Side-chain recognition between a helical minibinder and dynein axonemal assembly factor 1

The starting design was an 80-residue, three-helix minibinder that laid its first two helices across the strands and adjoining loops of its target, dynein axonemal assembly factor 1.

Target sequence: RMTKKFLRDHCKQLKLYQTPYLNDTLYLHYKGFLRIENLEEYTGLRCLWLECNGLQQIENLENQTELRCLFLQQNLIHKIENLKPLQKLDSLNLSNNYIQTIENLSCLPALNTLQLSHNRVQTLQDIEHLKECGSISVLDLSHNRLDNPNILTVLELMPNLRVLNLMGNELIKKISNYRKVLTIRLKQLTYLDDRPVFPKDRACAEAWAKGGREAEKEEREKWETRERRKIQDSIDALTAIRRRAEERKRLKEMKEGGRPSNT

Starting design: DDEELRRARNEYFEAYLLVRDFFFKYPDDERASYLFWFLNRAQRFLDRGDDERFLRAARSFLSLFLFLFNDFRRRVRRRR

Backbone model:
């Protein structure tokens, strides 16, 4: 139970501050809590670890106005709610819960990172709220129930979306050339699923969109030729540096009568 | 041991904020992208409550991060 006594004893045991508002981080994970409660005096928290409990509702965080990160993964939460007081919240982890609808997040002006892996998000309507969440740049929707390729129409309207994870959703099987299509449609994307989207990858995808696999192959060969040239130039530069060092050493030995300064 | 895991959580998240902001500022930098990949690997263990694997992944990331930062700083100083 998250009692006032528990919280004070916990802070004492972890050598945190006995004065509640002085603590900037609380570690309340793996405690079997059923409810968030009795945090009213912990007003200075910047980070709160609440993962792996039995929490059923996001509640009782009205006084955590300094909070920057909130870890709620692996709980029993069904609804995103009651987060409006957290105006400084940057990172929210709700992975491994029972959330179906993305909602009530547009009121968070600083929210950059939203992790919702292993939830129940499925329909276009379930994610439409994301187009109102202009600050989100990192979005993890892996292992949900997304099966309609039209969700891309919502994702492409997110103005700052740079990192996206959709692994483990059925919609991937319904999109031919999945990585290329997402790279082309999500123009700001720099990381997709488990891999970055490098400038070479984007250039090749854009060439493919214009001229098919032949244009893609030509573009890839151009990049590989540039890469080989850069490597050779670096080898040549290192070789030249080594030769000059050897030449200077020989010249010093000649001036000093051929007696090197050996160690 | 519990103190080591708490420290790893803090260090991981502070590093996440720094690398994320660096990656957003320099999206063409392959080293920033690979650092971000290592962070995402540790994040998966954190998401599923695997503290042992999270600790190992976070240590590996922090070692790589410090190495890349120190190497870059040495090169910049020597160019003067």
């Amino acid at each position: 139970r998250m009692t006032k006594k528990f919280l004070r004893d916990h802070c004492k045991q972890l050598k945190l501050y006995q004065t509640p508002y002085l603590n900037d981080t609380l570690y309340l994970h793996y405690k079997g809590f059923l409810r968030i409660e009795n945090l009213e005096e912990y007003t200075g928290l910047r980070c709160l670890w609440l993962e792996c409990n039995g929490l059923q509702q996001i509640e009782n965080l009205e006084n955590q106005t300094e909070l920057r990160c909130l870890f709620l993964q692996q709980n029993l939460i069904h609804k995103i709610e009651n987060l409006k007081p957290l105006q400084k919240l940057d990172s929210l982890n709700l992975s491994n819960n029972y959330i179906q609808t993305i909602e009530n997040l547009s009121c968070l002006p600083a929210l950059n990172t939203l992790q919702l892996s292993h939830n129940r998000v499925q329909t276009l309507q379930d994610i439409e709220h994301l187009k109102e969440c202009g600050s989100i740049s990192v979005l993890d929707l892996s292992h949900n129930r997304l099966d309609n390729p039209n969700i891309l129409t919502v994702l492409e309207l997110m103005p700052n979306l740079r990192v996206l994870n959709l692994m483990g959703n059925e919609l991937i099987k319904k999109i031919s050339n999945y990585r290329k299509v997402l790279t082309i449609r999500l123009k700001q994307l720099t990381y997709l699923d488990d891999r970055p989207v490098f400038p070479k990858d984007r250039a090749c995808a854009e060439a493919w969109a214009k001229g098919g696999r032949e244009a893609e192959k030509e573009e890839r060969e151009k990049w590989e030729t540039r890469e080989r040239r850069k490597i050779q130039d670096s080898i040549d530069a290192l070789t030249a540096i080594r030769r000059r060092a050897e030449e200077r050493k020989r010249l010093k030995e000649m001036k000093e009568g051929g007696r090197p300064s050996n160690t | 041991d519990d103190e080591e895991l708490r420290r790893a959580r803090n260090e991981y998240f502070e590093a996440y904020l720094l690398v994320r902001d660096f990656f957003f500022k320099y999206p063409d930098d392959e080293r920033a992208s690979y650092l971000f990949w290592f962070l995402n690997r540790a994040q998966r263990f954190l998401d599923r409550g695997d503290d042992e694997r999270f600790l190992r992944a976070a240590r590996s990331f922090l070692s790589l991060f410090l190495f890349l930062f120190n190497d870059f700083r040495r090169r910049v100083r020597r160019r003067r």

The first helix ran from the target's Tyr27 and Trp49, past Asp90, to Tyr191, and the second returned by way of Asp194 and Gln115. All structures and binding effects described here were computed and would need testing by experiment. Each candidate carried substitutions in the binder and was compared with the reference, the best design up to that point.

The R6I and D28L substitutions together were predicted to reduce affinity sharply. The binder's Arg6 had rested on the target's Leu14 and Tyr27, and its Asp28 on Pro199. The candidate could not be placed reliably on the target, and neither substitution could be blamed individually.

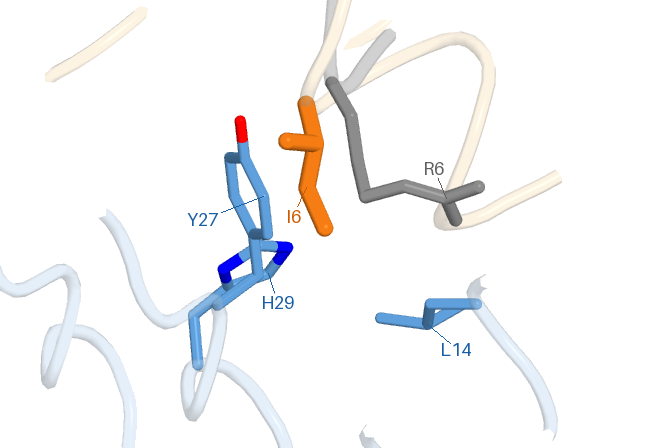
R6I, laid onto the earlier design's pose near target Leu14, Tyr27 and His29, with the old side chain gray, the new one orange and target residues blue. The close-ups each come from a single predicted structure, whose polar contacts are dashed; the text counts only contacts that most of the models share.

For R9V, the predicted binding outlook was strongly negative. Arg9 had lain against the target's His29 and Trp49 and formed a salt bridge with Glu51. Valine is short and uncharged, and the loss of that reach and charge probably explained why no dependable pose emerged.

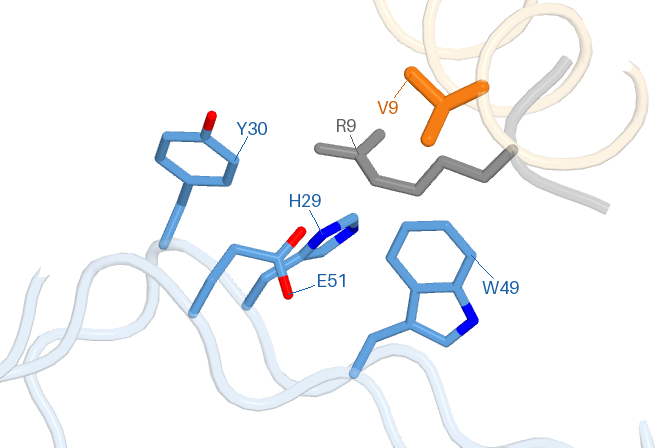
R9V beside target His29, Trp49 and Glu51.

Under R9K and D51Y, computed affinity went up greatly. Lys9 preserved the salt bridge to the target's Glu51 and the contact with Trp49, and formed a hydrogen bond to His29. The binder's Asp51 had touched only Tyr30 of the target, whereas Tyr51 also met His29 and hydrogen-bonded to Glu51. Replacing an acid near that glutamate with an aromatic ring may have helped, although the contributions were not separated. Both substitutions entered the reference.

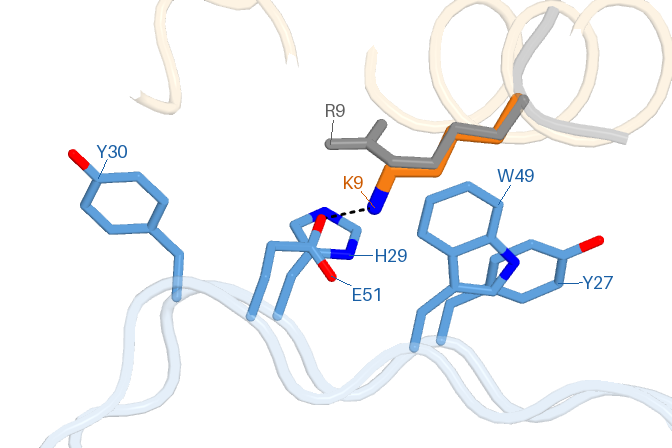
R9K beside target His29, Trp49 and Glu51.

In the calculations, D29N was predicted to leave binding essentially unchanged. Asp29, in a binder loop, had no persistent partner, and asparagine only grazed the target's Phe198. The charge there appeared to matter little, and the substitution was not retained.

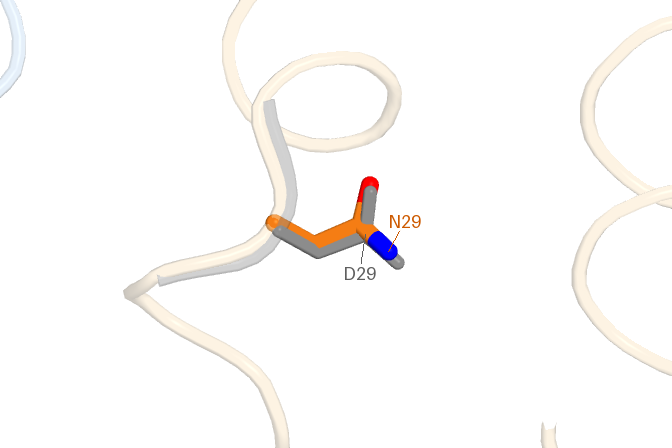
D29N, with no target residue close enough to be drawn.

In models of the complex, the candidate with R6Y and P27V bound far less favorably than the reference. It gave no trustworthy pose in which to find replacements for the contacts of Arg6 with the target's Leu14 and Tyr27, or of Pro27 with Thr190. This second setback involving Arg6 suggested a need for its long, flexible side chain, though a loop substitution had accompanied it both times.

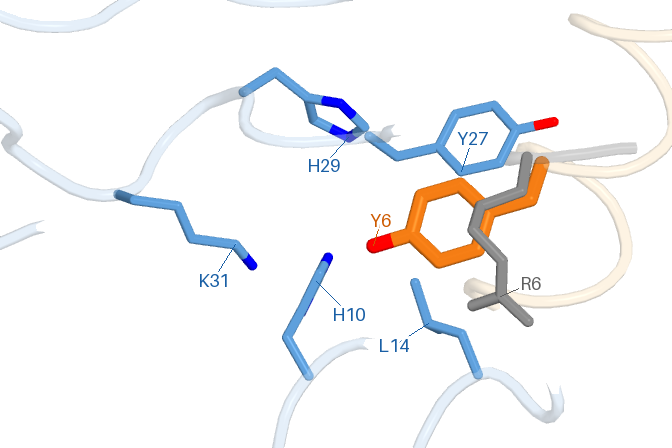
R6Y beside target Leu14, Tyr27 and His29.

The Q43R substitution was predicted to enhance affinity. Gln43 had packed against the target's Gln115. Arginine kept that contact, hydrogen-bonded to the same residue and reached Asp140 to form a salt bridge. An unfavorable approach between the binder's Asp47 and Asp140 also disappeared. A positive charge seemed well suited to this acidic spot, and the candidate became the reference.

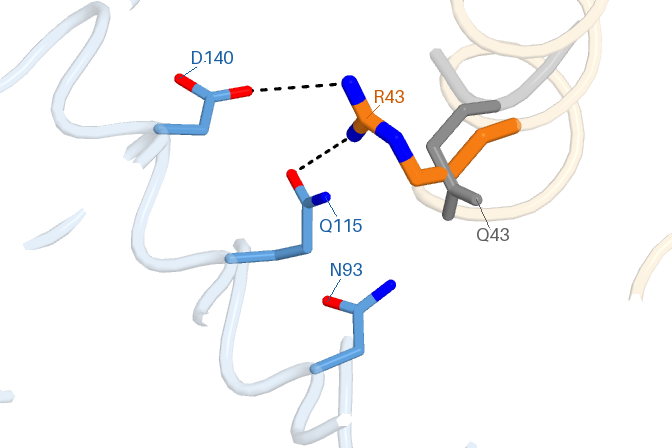
Q43R beside target Asn93, Gln115 and Asp140.

With P27A and D28K, the predicted outlook for binding was negative. The new residues still touched the target's Thr190 and Pro199, respectively, while the binder's distant Lys9 lost its packing against Tyr27. The local contacts did not explain the decline, although removing proline may have loosened the loop.

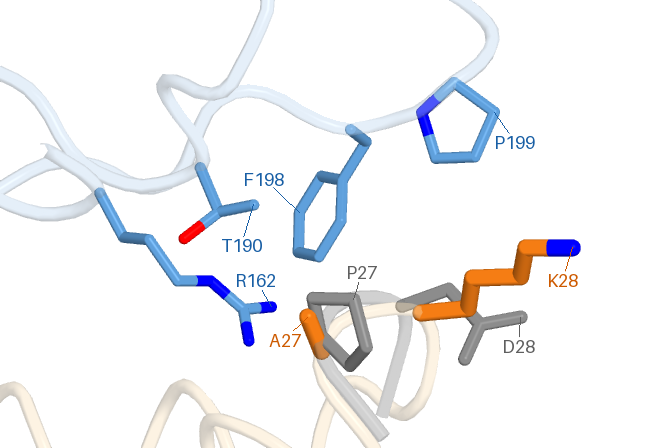
P27A and D28K beside target Thr190, Phe198 and Pro199.

Under Y16I and F23Q, modelled affinity went down steeply. Tyr16 had packed against and hydrogen-bonded to the target's Thr113, whereas isoleucine, lacking a hydroxyl, lay against Cys69. Phe23 had covered the target's Thr190 and Tyr191, and glutamine instead bonded to Asn112. The pose shifted, and the binder's Arg20 lost its hydrogen bonds to Asn112 and Thr113. One or both aromatic rings probably helped hold the helix in register.

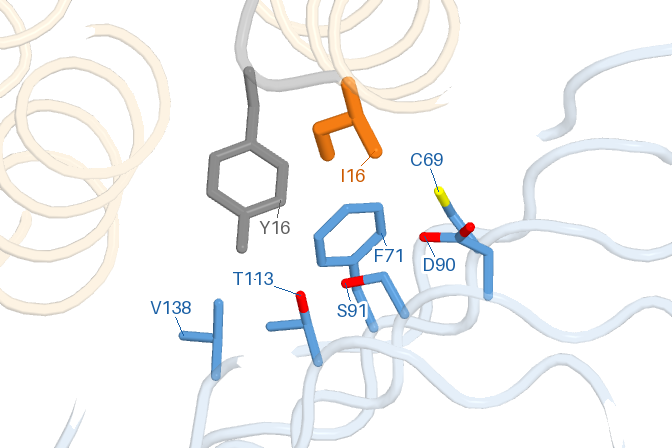
Y16I beside target Cys69, Asp90 and Thr113.

In the computational comparison, F13M with R20L was predicted to weaken binding severely, and no convincing pose was found. Phe13 had touched the target's Cys69. Arg20 had formed a salt bridge with Asp90 and hydrogen bonds with Asn112 and Thr113, none of which a leucine side chain can supply. That loss was the likelier cause, but it was not tested alone.

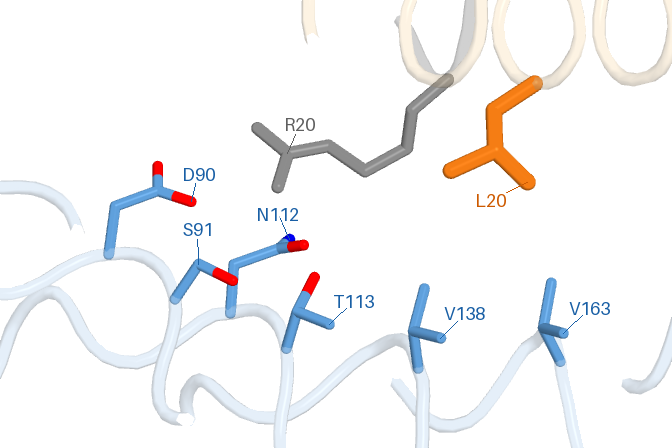
R20L beside target Asp90, Asn112 and Thr113.

In the modelled complex, the candidate carrying F36M and R44M bound much less favorably than the reference. Phe36 had spanned the target's Val163 and Tyr191, while methionine reached only Tyr191. Met44 found no lasting partner in place of the salt bridge from Arg44 to the target's Asp194. Thinner packing and the lost charge pair could each have contributed.

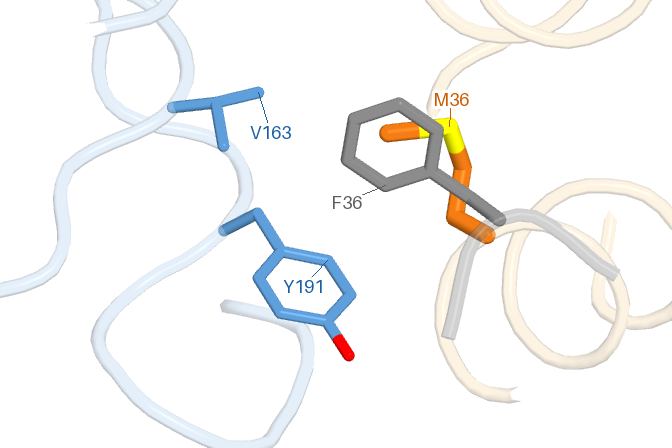
F36M beside target Val163 and Tyr191.

The F13V and S33A substitutions raised predicted affinity. Where Phe13 had touched the target's Cys69, the smaller valine settled against Trp49 and Phe71. Ala33 kept the contacts of serine with the target's Pro196 and Phe198, and alanine both favors helices and suits such nonpolar neighbors. Either change might have improved the fit, and both were carried into the reference.

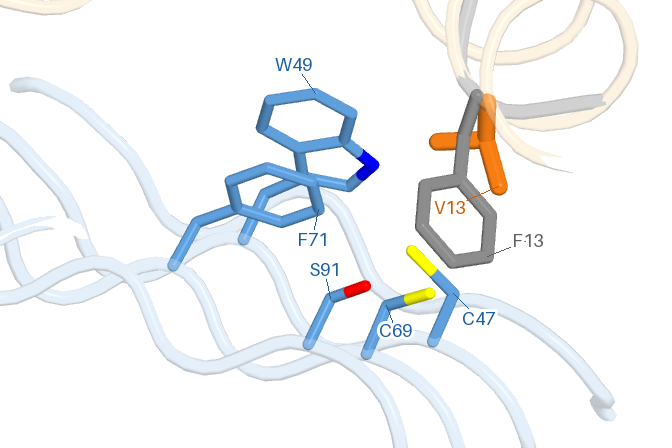
F13V beside target Trp49, Cys69 and Phe71.

For N10D with W37R, the computed binding outlook was neutral. Aspartate maintained the hydrogen bond from Asn10 to the target's Tyr27 and also packed against it. Trp37 had leaned on the target's Asp194, while arginine only skimmed Asp194 and Tyr191, forming no salt bridge despite its charge. The reference stood.

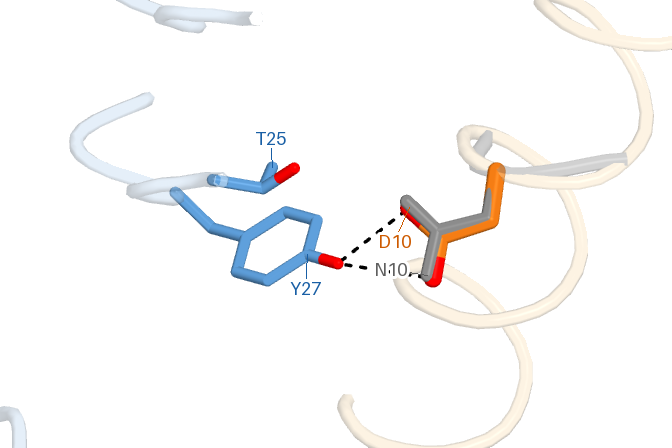
N10D beside target Thr25 and Tyr27.

Under R20H and R44K, predicted affinity fell sharply. Lys44 preserved the salt bridge to the target's Asp194. His20, shorter than arginine and mostly uncharged, hydrogen-bonded to Asp90 but lost the salt bridge and the bonds to Asn112 and Thr113. The pose moved, and the binder's Phe23 left the target's Thr190 and Tyr191. As with leucine, the evidence pointed to a need for arginine at position 20, without isolating it.

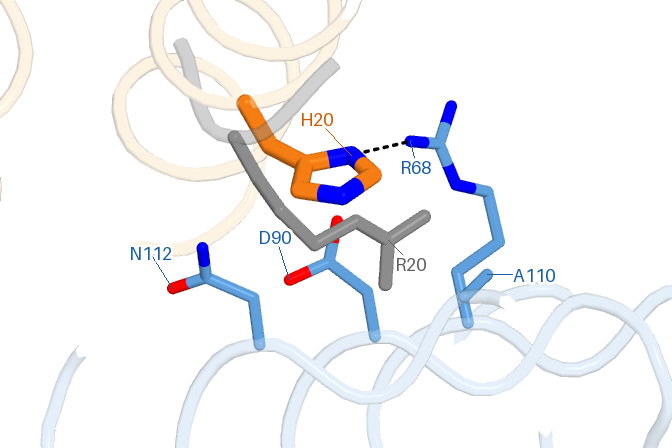
R20H beside target Asp90 and Asn112, with the old binder laid onto the new pose.

In the calculations, D2E with F24L was predicted to leave binding about the same. Asp2 had lacked a regular partner, but the longer glutamate hydrogen-bonded to the target's His29. Leu24 kept the packing of Phe24 against the target's Ser137 and Arg162, while losing Val138 and a backbone hydrogen bond to Arg162. Gain and loss may have cancelled, and neither substitution was kept.

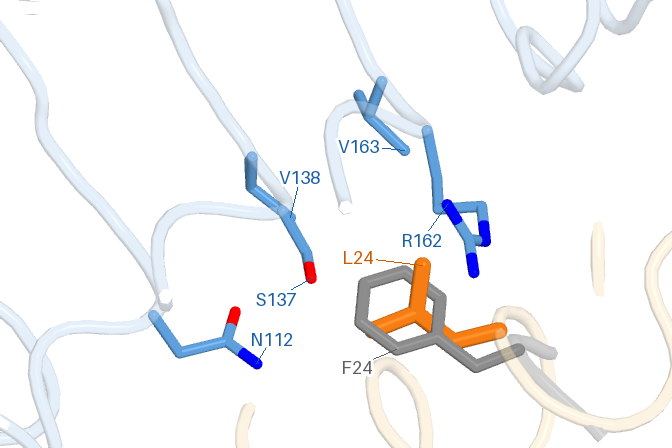
F24L beside target Ser137, Val138 and Arg162.

In models of the complex, the candidate with N10D and Y34R bound about as favorably as the reference. Asp10 again hydrogen-bonded to and packed against the target's Tyr27, and neither tyrosine nor arginine at binder position 34 engaged the target consistently. Position 10 thus appeared to accept an amide or an acid, and the reference was unchanged.

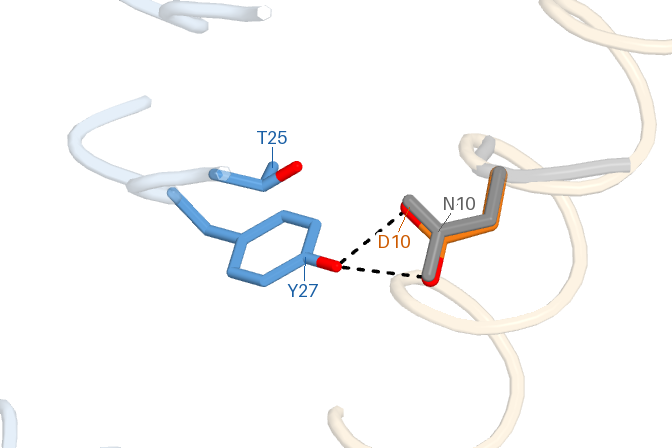
N10D beside target Thr25 and Tyr27.

The best design overall combined R9K, F13V, S33A, Q43R and D51Y. It had a confidently modelled interface and was predicted to bind far better than the starting design.

Final design: DDEELRRAKNEYVEAYLLVRDFFFKYPDDERAAYLFWFLNRARRFLDRGDYERFLRAARSFLSLFLFLFNDFRRRVRRRR

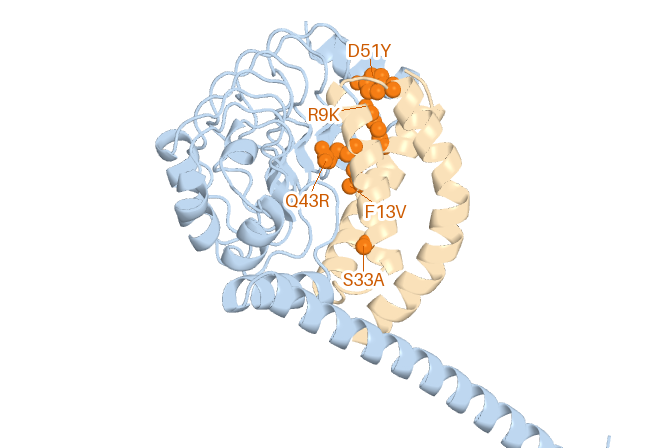
The whole final complex, with the target pale blue, the binder pale orange and side chains that differ from the start as orange spheres.

The predictions favored long, positively charged binder side chains opposite the target's acids: Lys9 at Glu51, Arg20 at Asp90, Arg43 at Asp140 and Arg44 at Asp194. Between these they favored aromatic packing, with Tyr16 on the target's Thr113, Phe23 and Phe36 around Tyr191, and Tyr51 beside His29. Compact nonpolar residues suited binder position 13, against Trp49 and Phe71, and position 33, against Pro196 and Phe198. Binder positions 2, 10, 24, 29, 34 and 37 tolerated the alternatives tried.

The changes to avoid, by these predictions, were shortening or neutralizing the basic side chains, giving up the aromatic rings at binder positions 16, 23 and 36, and replacing Arg6 or the Pro27–Asp28 loop pair. Among the substitutions that altered predicted binding, only R9V and Q43R were examined alone, so the other preferences remained inferences from paired changes.